User: The target is an ANTAR domain-containing protein from Blastococcus: MVDPTGASEDEVAQLRRELGMVTRQAAHLERALASNRRIGVAVGIVMERHKVTADDAFGVLVKLSMERNEKLRDVAERIVGTGELPRPG

The starting nanobody, numbered sequentially along its chain, is: QVKLEESGGGLVQAGRSLRLSCAASEHDFIDYALGWFRQAPGKERESVAVITDGGDFTSYADSVKGRFTISRDNAKKTLYLQMNSLKPEDTAVYYCAAANVYLDDGPSWGQGTQVTVSS

This is the structural model for those sequences.
Amino acid sequence: MVDPTGASEDEVAQLRRELGMVTRQAAHLERALASNRRIGVAVGIVMERHKVTADDAFGVLVKLSMERNEKLRDVAERIVGTGELPRPG
Amino acid sequence: QVKLEESGGGLVQAGRSLRLSCAASEHDFIDYALGWFRQAPGKERESVAVITDGGDFTSYADSVKGRFTISRDNAKKTLYLQMNSLKPEDTAVYYCAAANVYLDDGPSWGQGTQVTVSS
Repeated sequence: MVDPTGASEDEVAQLRRELGMVTRQAAHLERALASNRRIGVAVGIVMERHKVTADDAFGVLVKLSMERNEKLRDVAERIVGTGELPRPG
Repeated sequence: QVKLEESGGGLVQAGRSLRLSCAASEHDFIDYALGWFRQAPGKERESVAVITDGGDFTSYADSVKGRFTISRDNAKKTLYLQMNSLKPEDTAVYYCAAANVYLDDGPSWGQGTQVTVSS
């Protein structure tokens, strides 16, 4: 374990920047948790319907969001509410 | 509101390659899923490639699989599309798109860059 007692002002500044990034990342995850419950359910529906991994299913939701020019949350909510995937065409 | 700017388009012979770039304005670029779309004259805009915010998933239209590669550089806030083995049917205006996966924003779009592939 590195002894932190040797930290300089430059090292403190670097650690503060790193802490800021981690804190921002944590805040993003907390906000995402509230909306991502619906996205997570939608991912599960896509995984089952198409027999794909979670990462692939998330990519499908992202693709649909862009294709339809709709928010990702709205695409997910429609899938969860209907149980059906929109099909091209 | 993220601002997107495409570059790298042009006229190229069939069988050759181009690399498109899309520069983004937002410091939270890492939170965006990104994509390339294209629109040929008289046709609807179609998905070409999509990459998730983590970069761990990519998706391609069947017509470009094996020839095109999407990638992102989060440090440079830039999305790329490497287009190899170009065909005349790849001729279109190419748009980049970005969607914040955590926020209540719809997708944002660039102005487009023309790619023309000659025989």

Where do they meet?

Advisor: The site is mostly helical, centred on target residues D55 to R73, with H28, A32 and N36 alongside. All structures and binding outcomes here are computed, not measured.

User: In CDR3, L103 has no lasting target contact and D105 grazes the target's K71. What's the binding outcome of L103E with D105W?

Advisor: No meaningful shift is predicted. E103 stays clear and W105 still only grazes K71, so the start remains the running best.

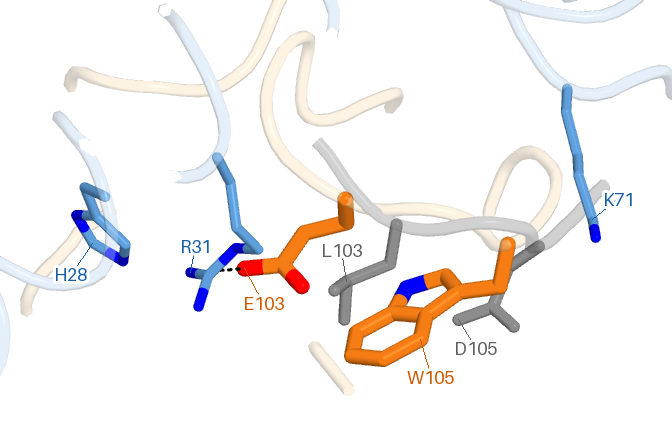
L103E and D105W near target H28, R31 and K71, with old side chains gray, new ones orange and target residues blue. In every panel, a dashed line is a polar contact in that particular model; a bond that most other predictions lack is treated as absent in the text.

User: In CDR2, V50 rests against target V62 and K63, and D53 skims F58. Up, down, or flat: how do V50I, D53Y and D105P together affect binding?

Advisor: Flat, as modelled. I50 keeps only K63, Y53 reaches target H28, and P105 grazes K71. Binder D104 gains backbone hydrogen bonds to target L72 and R73, without evident benefit.

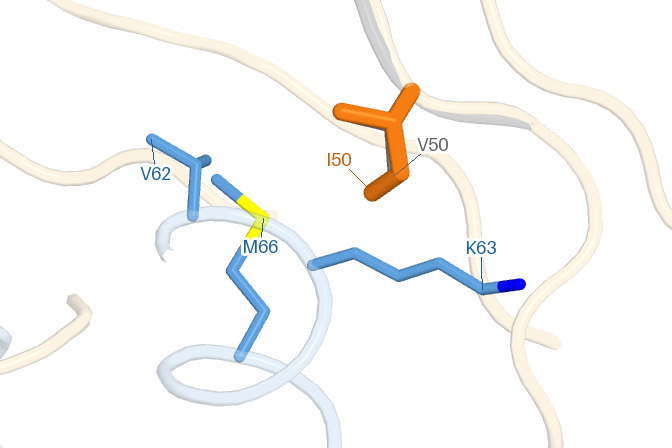
V50I by target V62, K63 and M66, with the old binder overlaid on the new pose.

User: CDR2's F57 lies against the target's D55, D56 and G59. Does F57Y improve or worsen binding?

Advisor: Neither; the prediction looks neutral. Tyrosine touches the same residues, so its hydroxyl seems to add little.

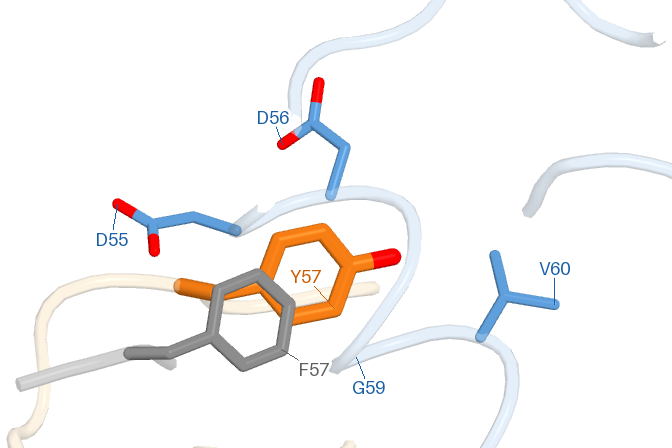
F57Y beside target D55, D56, G59 and V60.

User: The binder's own D56, in CDR2, sits close to the target's negatively charged D55. Is D56N better, worse, or the same as the running best?

Advisor: Better, in the prediction, and it becomes the running best. N56 nestles against D55 and hydrogen-bonds to it, while binder D104 gains contacts with target L72 and R73. The amide probably replaces charge repulsion with attraction while keeping nearly the same shape.

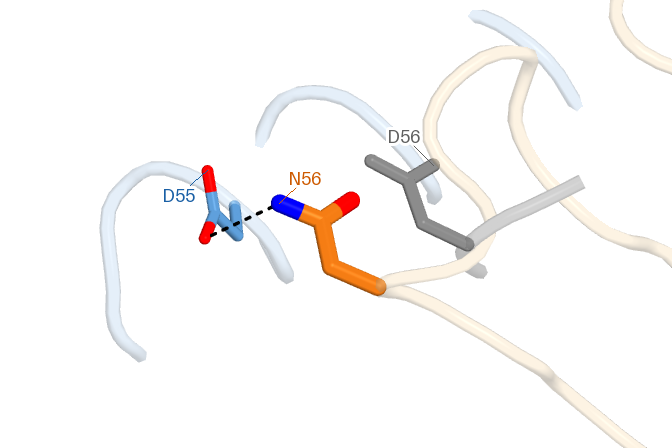
D56N beside target D55.

User: CDR1's A33 now brushes target V62 and M66, while V50 contacts K63 and M66. Is it true that A33V with V50I would leave binding unaffected?

Advisor: No, predicted binding drops sharply. V33 presses against target F58 and V62, I50 loses M66, and binder N56 and D104 shed contacts. V50I was tolerated in an earlier combination, so I suspect crowding by the branched V33.

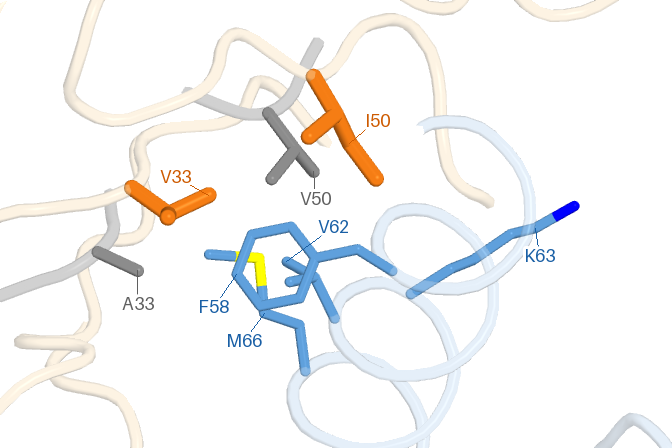
V50I and A33V among target F58, V62, K63 and M66.

User: CDR1's I30 makes no regular contact, and CDR3's A97 just reaches target M66. How do I30L and A97L change affinity?

Advisor: They probably lower it. L30 stays clear and L97 leans into M66, while binder D104 loses its backbone bonds to the target. Leucine may be too bulky at 97, though neither change is isolated.

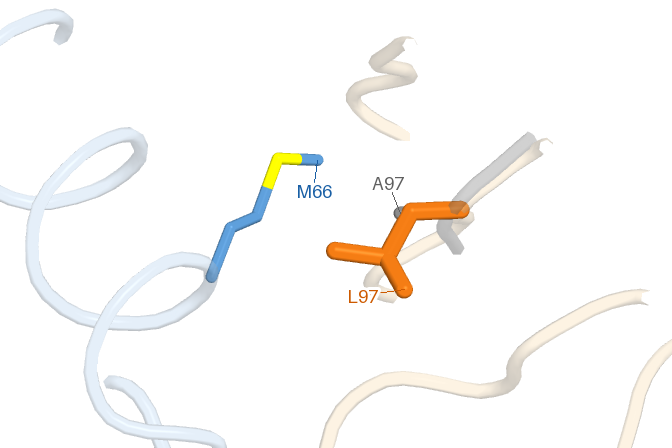
A97L beside target M66.

User: CDR1's G35 skims target M66, F57 contacts target D56 and G59, and CDR3's Y102 rests on A32. What's the outcome of G35S, F57Y and Y102H?

Advisor: A predicted reduction. S35 meets M66, Y57 adds D55, and H102 only brushes A32 and N36. Binder D104 loses contacts with target K71 and L72. F57Y alone was neutral, which points to crowding at 35 or a looser fit at 102.

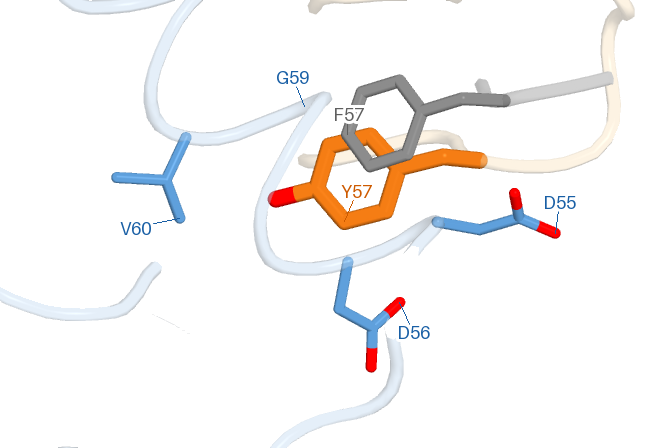
F57Y beside target D55, D56, G59 and V60.

User: CDR1's D28 has no lasting contact, and A97 lightly touches target M66. Up, down, or flat for D28A with A97L?

Advisor: Down, as computed. A28 stays clear, L97 again presses on M66, and binder D104 loosens from target L72. Two losing variants share A97L, strengthening the suspicion that there is little room here.

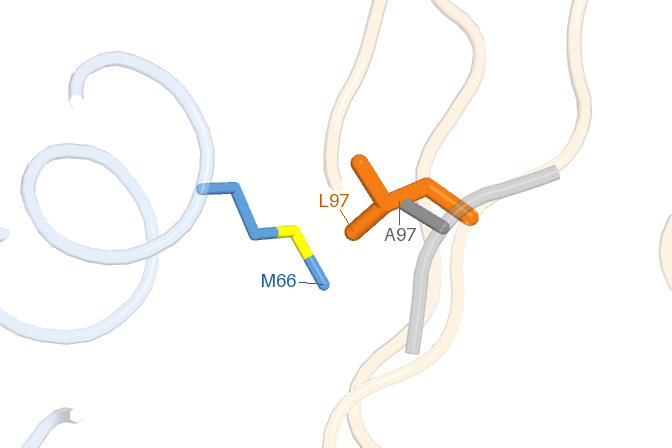
A97L against target M66.

User: A33 brushes target V62 and M66, and neighbouring L34 brushes M66. Does A33V with L34I improve or worsen binding?

Advisor: It greatly worsens predicted binding. The nanobody cannot be placed reliably, so there are no new contacts to interpret. A33V recurring in a large loss makes it suspect, though L34I could contribute.

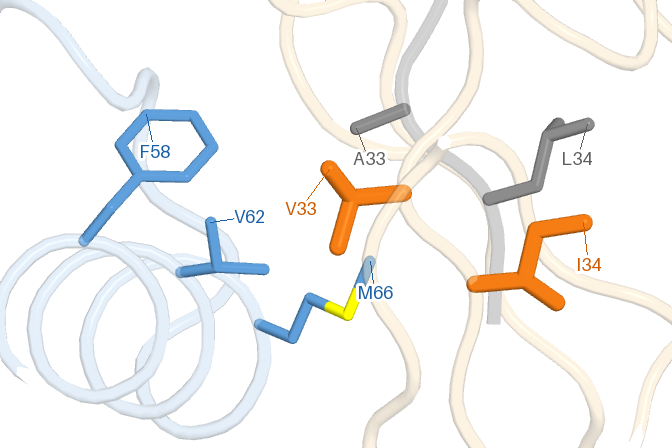
A33V and L34I with target F58, V62 and M66.

User: CDR3's G106 grazes target E70 and K71. Is G106P better, worse, or the same as the running best?

Advisor: About the same, as predicted. Proline settles against K71, and the loop seems to tolerate its rigidity. Binder D104 loses its backbone bonds to target L72 and R73, suggesting they are dispensable.

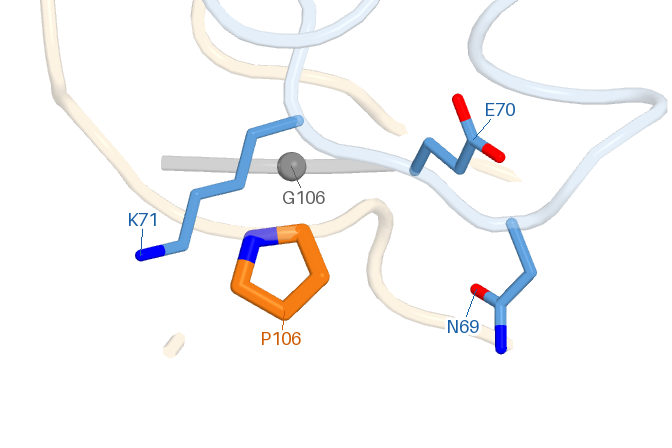
G106P near target N69, E70 and K71.

User: D28 is clear of the target, V50 contacts its K63 and M66, and L103 skims its H28 and R73. Would D28L, V50A and L103F leave binding unaffected?

Advisor: No, modelled binding falls steeply, and no dependable arrangement emerges. Shrinking V50 could leave a hollow beside M66, but the three changes cannot be separated.

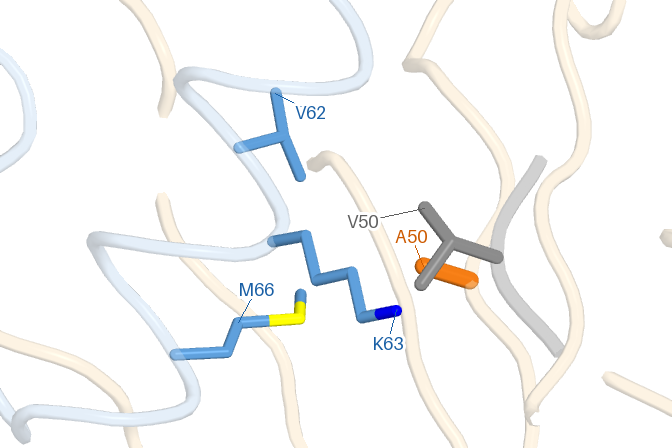
V50A with target V62, K63 and M66.

User: With N56 in place, F57 contacts target D56 and G59. How does F57Y change affinity here?

Advisor: It probably leaves it unchanged. Y57 keeps both partners, so either ring seems to serve. Binder D104 loosens from target R73 at no apparent cost.

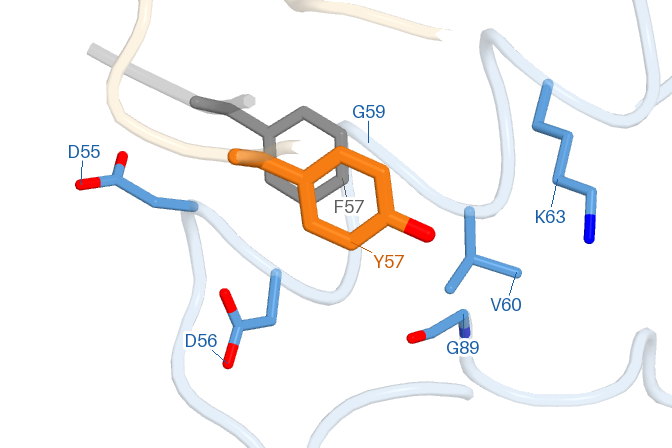
F57Y near target D55, D56, G59 and K63.

User: In CDR3, A99 grazes target M66, N100 has no regular partner, and Y102 rests on A32. What's the outcome of A99V, N100H and Y102L?

Advisor: A predicted improvement, and all three join the running best. V99 fits against target M66 and L72, H100 skims L72, and L102 brushes A32 and N36. Binder A97 closes on M66, while D104 loses some contact with K71 and L72. Valine filling a hydrophobic gap is a plausible cause, though it is not tested alone.

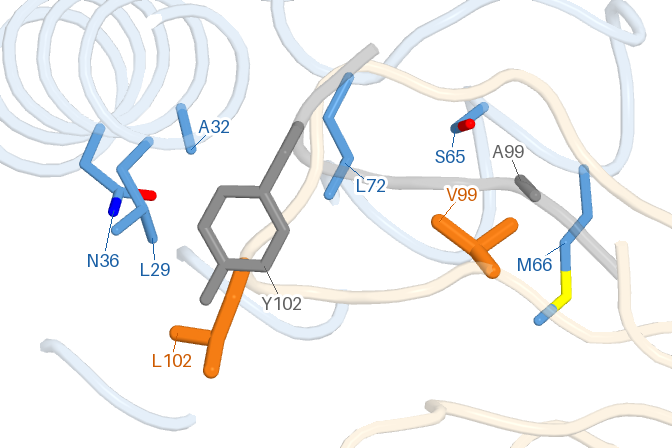
A99V and Y102L among target A32, N36, M66 and L72.

User: CDR2's G54 makes no lasting contact, and D105 grazes target K71. Up, down, or flat for G54N with D105E?

Advisor: Up, in the prediction, so both are carried forward. N54 just reaches target D55, E105 still grazes K71, and binder W109 loses contact with M66. These contacts don't explain the gain.

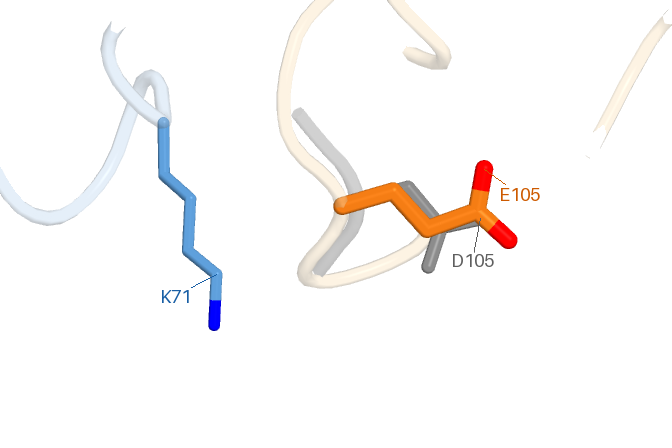
D105E beside target K71.

User: A33 now rests on target V62, F57 on target D56 and G59, and CDR2's T58 has no regular partner. Do A33S, F57Y and T58I improve or worsen binding?

Advisor: Neither, as modelled. S33 and Y57 keep those partners, I58 stays clear, and binder W109 regains M66. Small, unbranched serine seems to fit where valine may not.

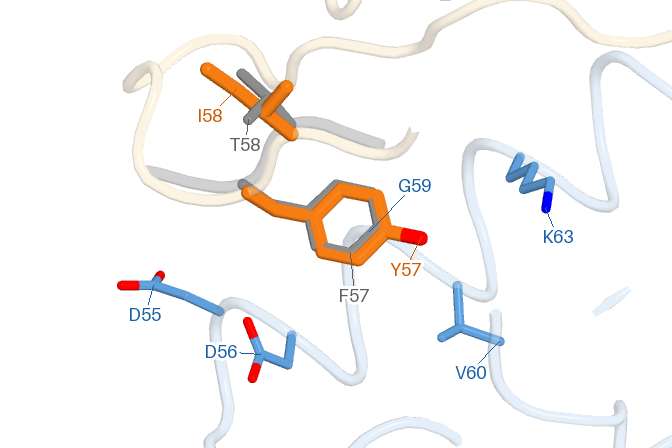
F57Y and T58I near target D55, D56, G59 and K63.

User: G106 lightly touches target K71, with A33 and F57 as before. Is A33S, F57Y and G106P together better, worse, or the same as the running best?

Advisor: Predicted to be the same. S33 holds target V62, Y57 holds D56 and G59, and P106 meets K71. The interface seems to accommodate all three without gaining from them.

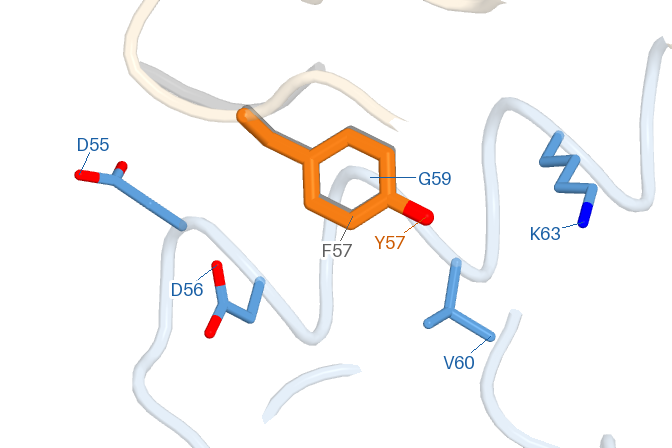
F57Y alongside target D55, D56, G59 and K63.

User: CDR3's P107 sits against the target's loop at N69 and E70. Is it true that P107F would leave binding unaffected?

Advisor: No, predicted binding drops sharply. F107 contacts target S65, M66 and N69. Binder A97 and V99 lose M66 and F37 loses E67, despite new contacts from binder T52, S59 and V101. The large ring probably displaces its neighbours, and losing proline may also loosen the loop.

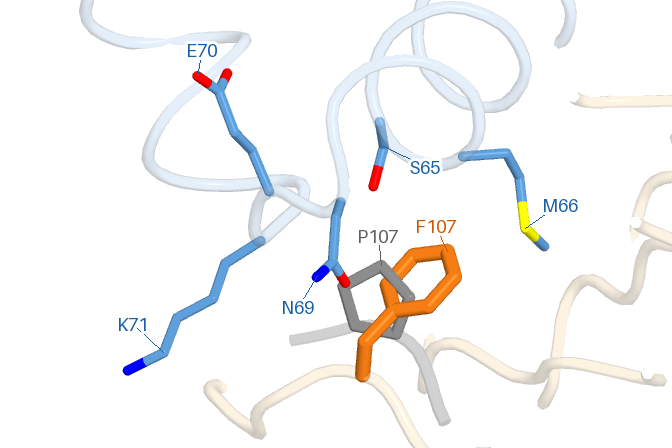
P107F among target S65, M66, N69 and E70.

User: N56 hydrogen-bonds to target D55, CDR3's V101 contacts F58, and P107 meets N69 and E70. How do N56M, V101F and P107K change affinity?

Advisor: They probably lower it greatly. M56 touches D55 without the hydrogen bond, F101 stays on F58, and K107 touches N69 and bonds to M66's backbone. Binder A97 loses M66, V99 loses L72, and W109 loses its bond to N69. Replacing proline is again suspect, but the other changes may share the cost.

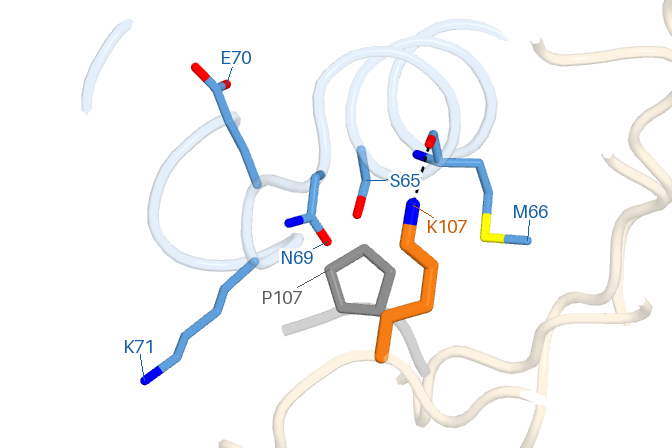
P107K among target S65, M66, N69 and E70.

User: F57 contacts target D56 and G59, and G106 grazes K71. What's the outcome of F57Y with G106P?

Advisor: No meaningful shift is predicted. Y57 keeps its partners and P106 rests against K71, consistent with each being neutral alone.

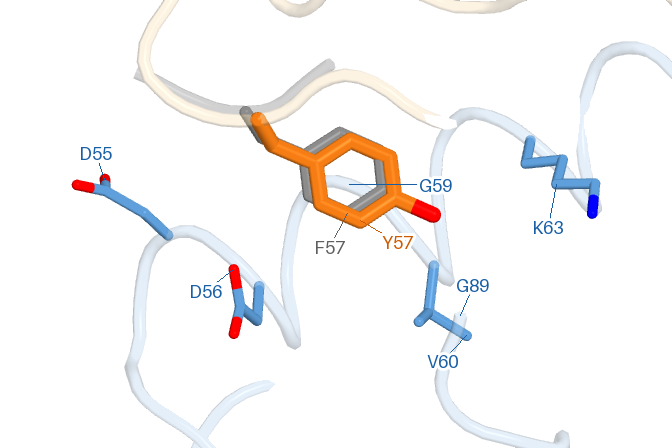
F57Y next to target D55, D56, G59 and K63.

User: Which design is best overall?

Advisor: The one carrying G54N, D56N, A99V, N100H, Y102L and D105E: QVKLEESGGGLVQAGRSLRLSCAASEHDFIDYALGWFRQAPGKERESVAVITDNGNFTSYADSVKGRFTISRDNAKKTLYLQMNSLKPEDTAVYYCAAVHVLLDEGPSWGQGTQVTVSS

It is predicted to bind far better than the start, with moderate confidence in the modelled interface.

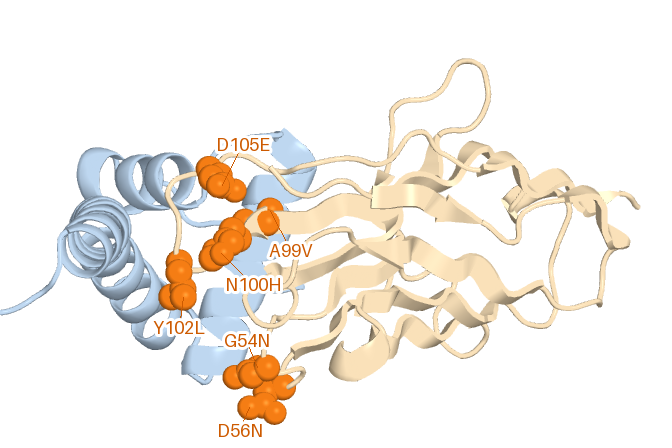
The final complex, with the target pale blue, the binder pale orange and side chains that differ from the start as orange spheres.

User: What does this target want from a binder?

Advisor: The predictions favor a close, mainly hydrophobic fit around the target's M66, supplied by binder F37, V50, A97 and V99. Beside it, a small residue at binder position 33 meets target V62, V101 meets F58, and either phenylalanine or tyrosine at 57 covers target D56 and G59.

At the polar edges, they favor a neutral hydrogen-bonding partner at binder 56 for target D55, the clearest single gain. The best design also keeps the acidic D104 in salt bridges with target K71 and R73, proline at 107 against N69 and E70, and W109 hydrogen-bonded to N69.

Avoid a negative charge at binder 56 and a bulky replacement for P107. Valine at 33 and leucine at 97 also look unfavorable, though both appear only in combinations. Extra contact alone is not enough: the predictions favor side chains that fit without pushing their neighbours off the target.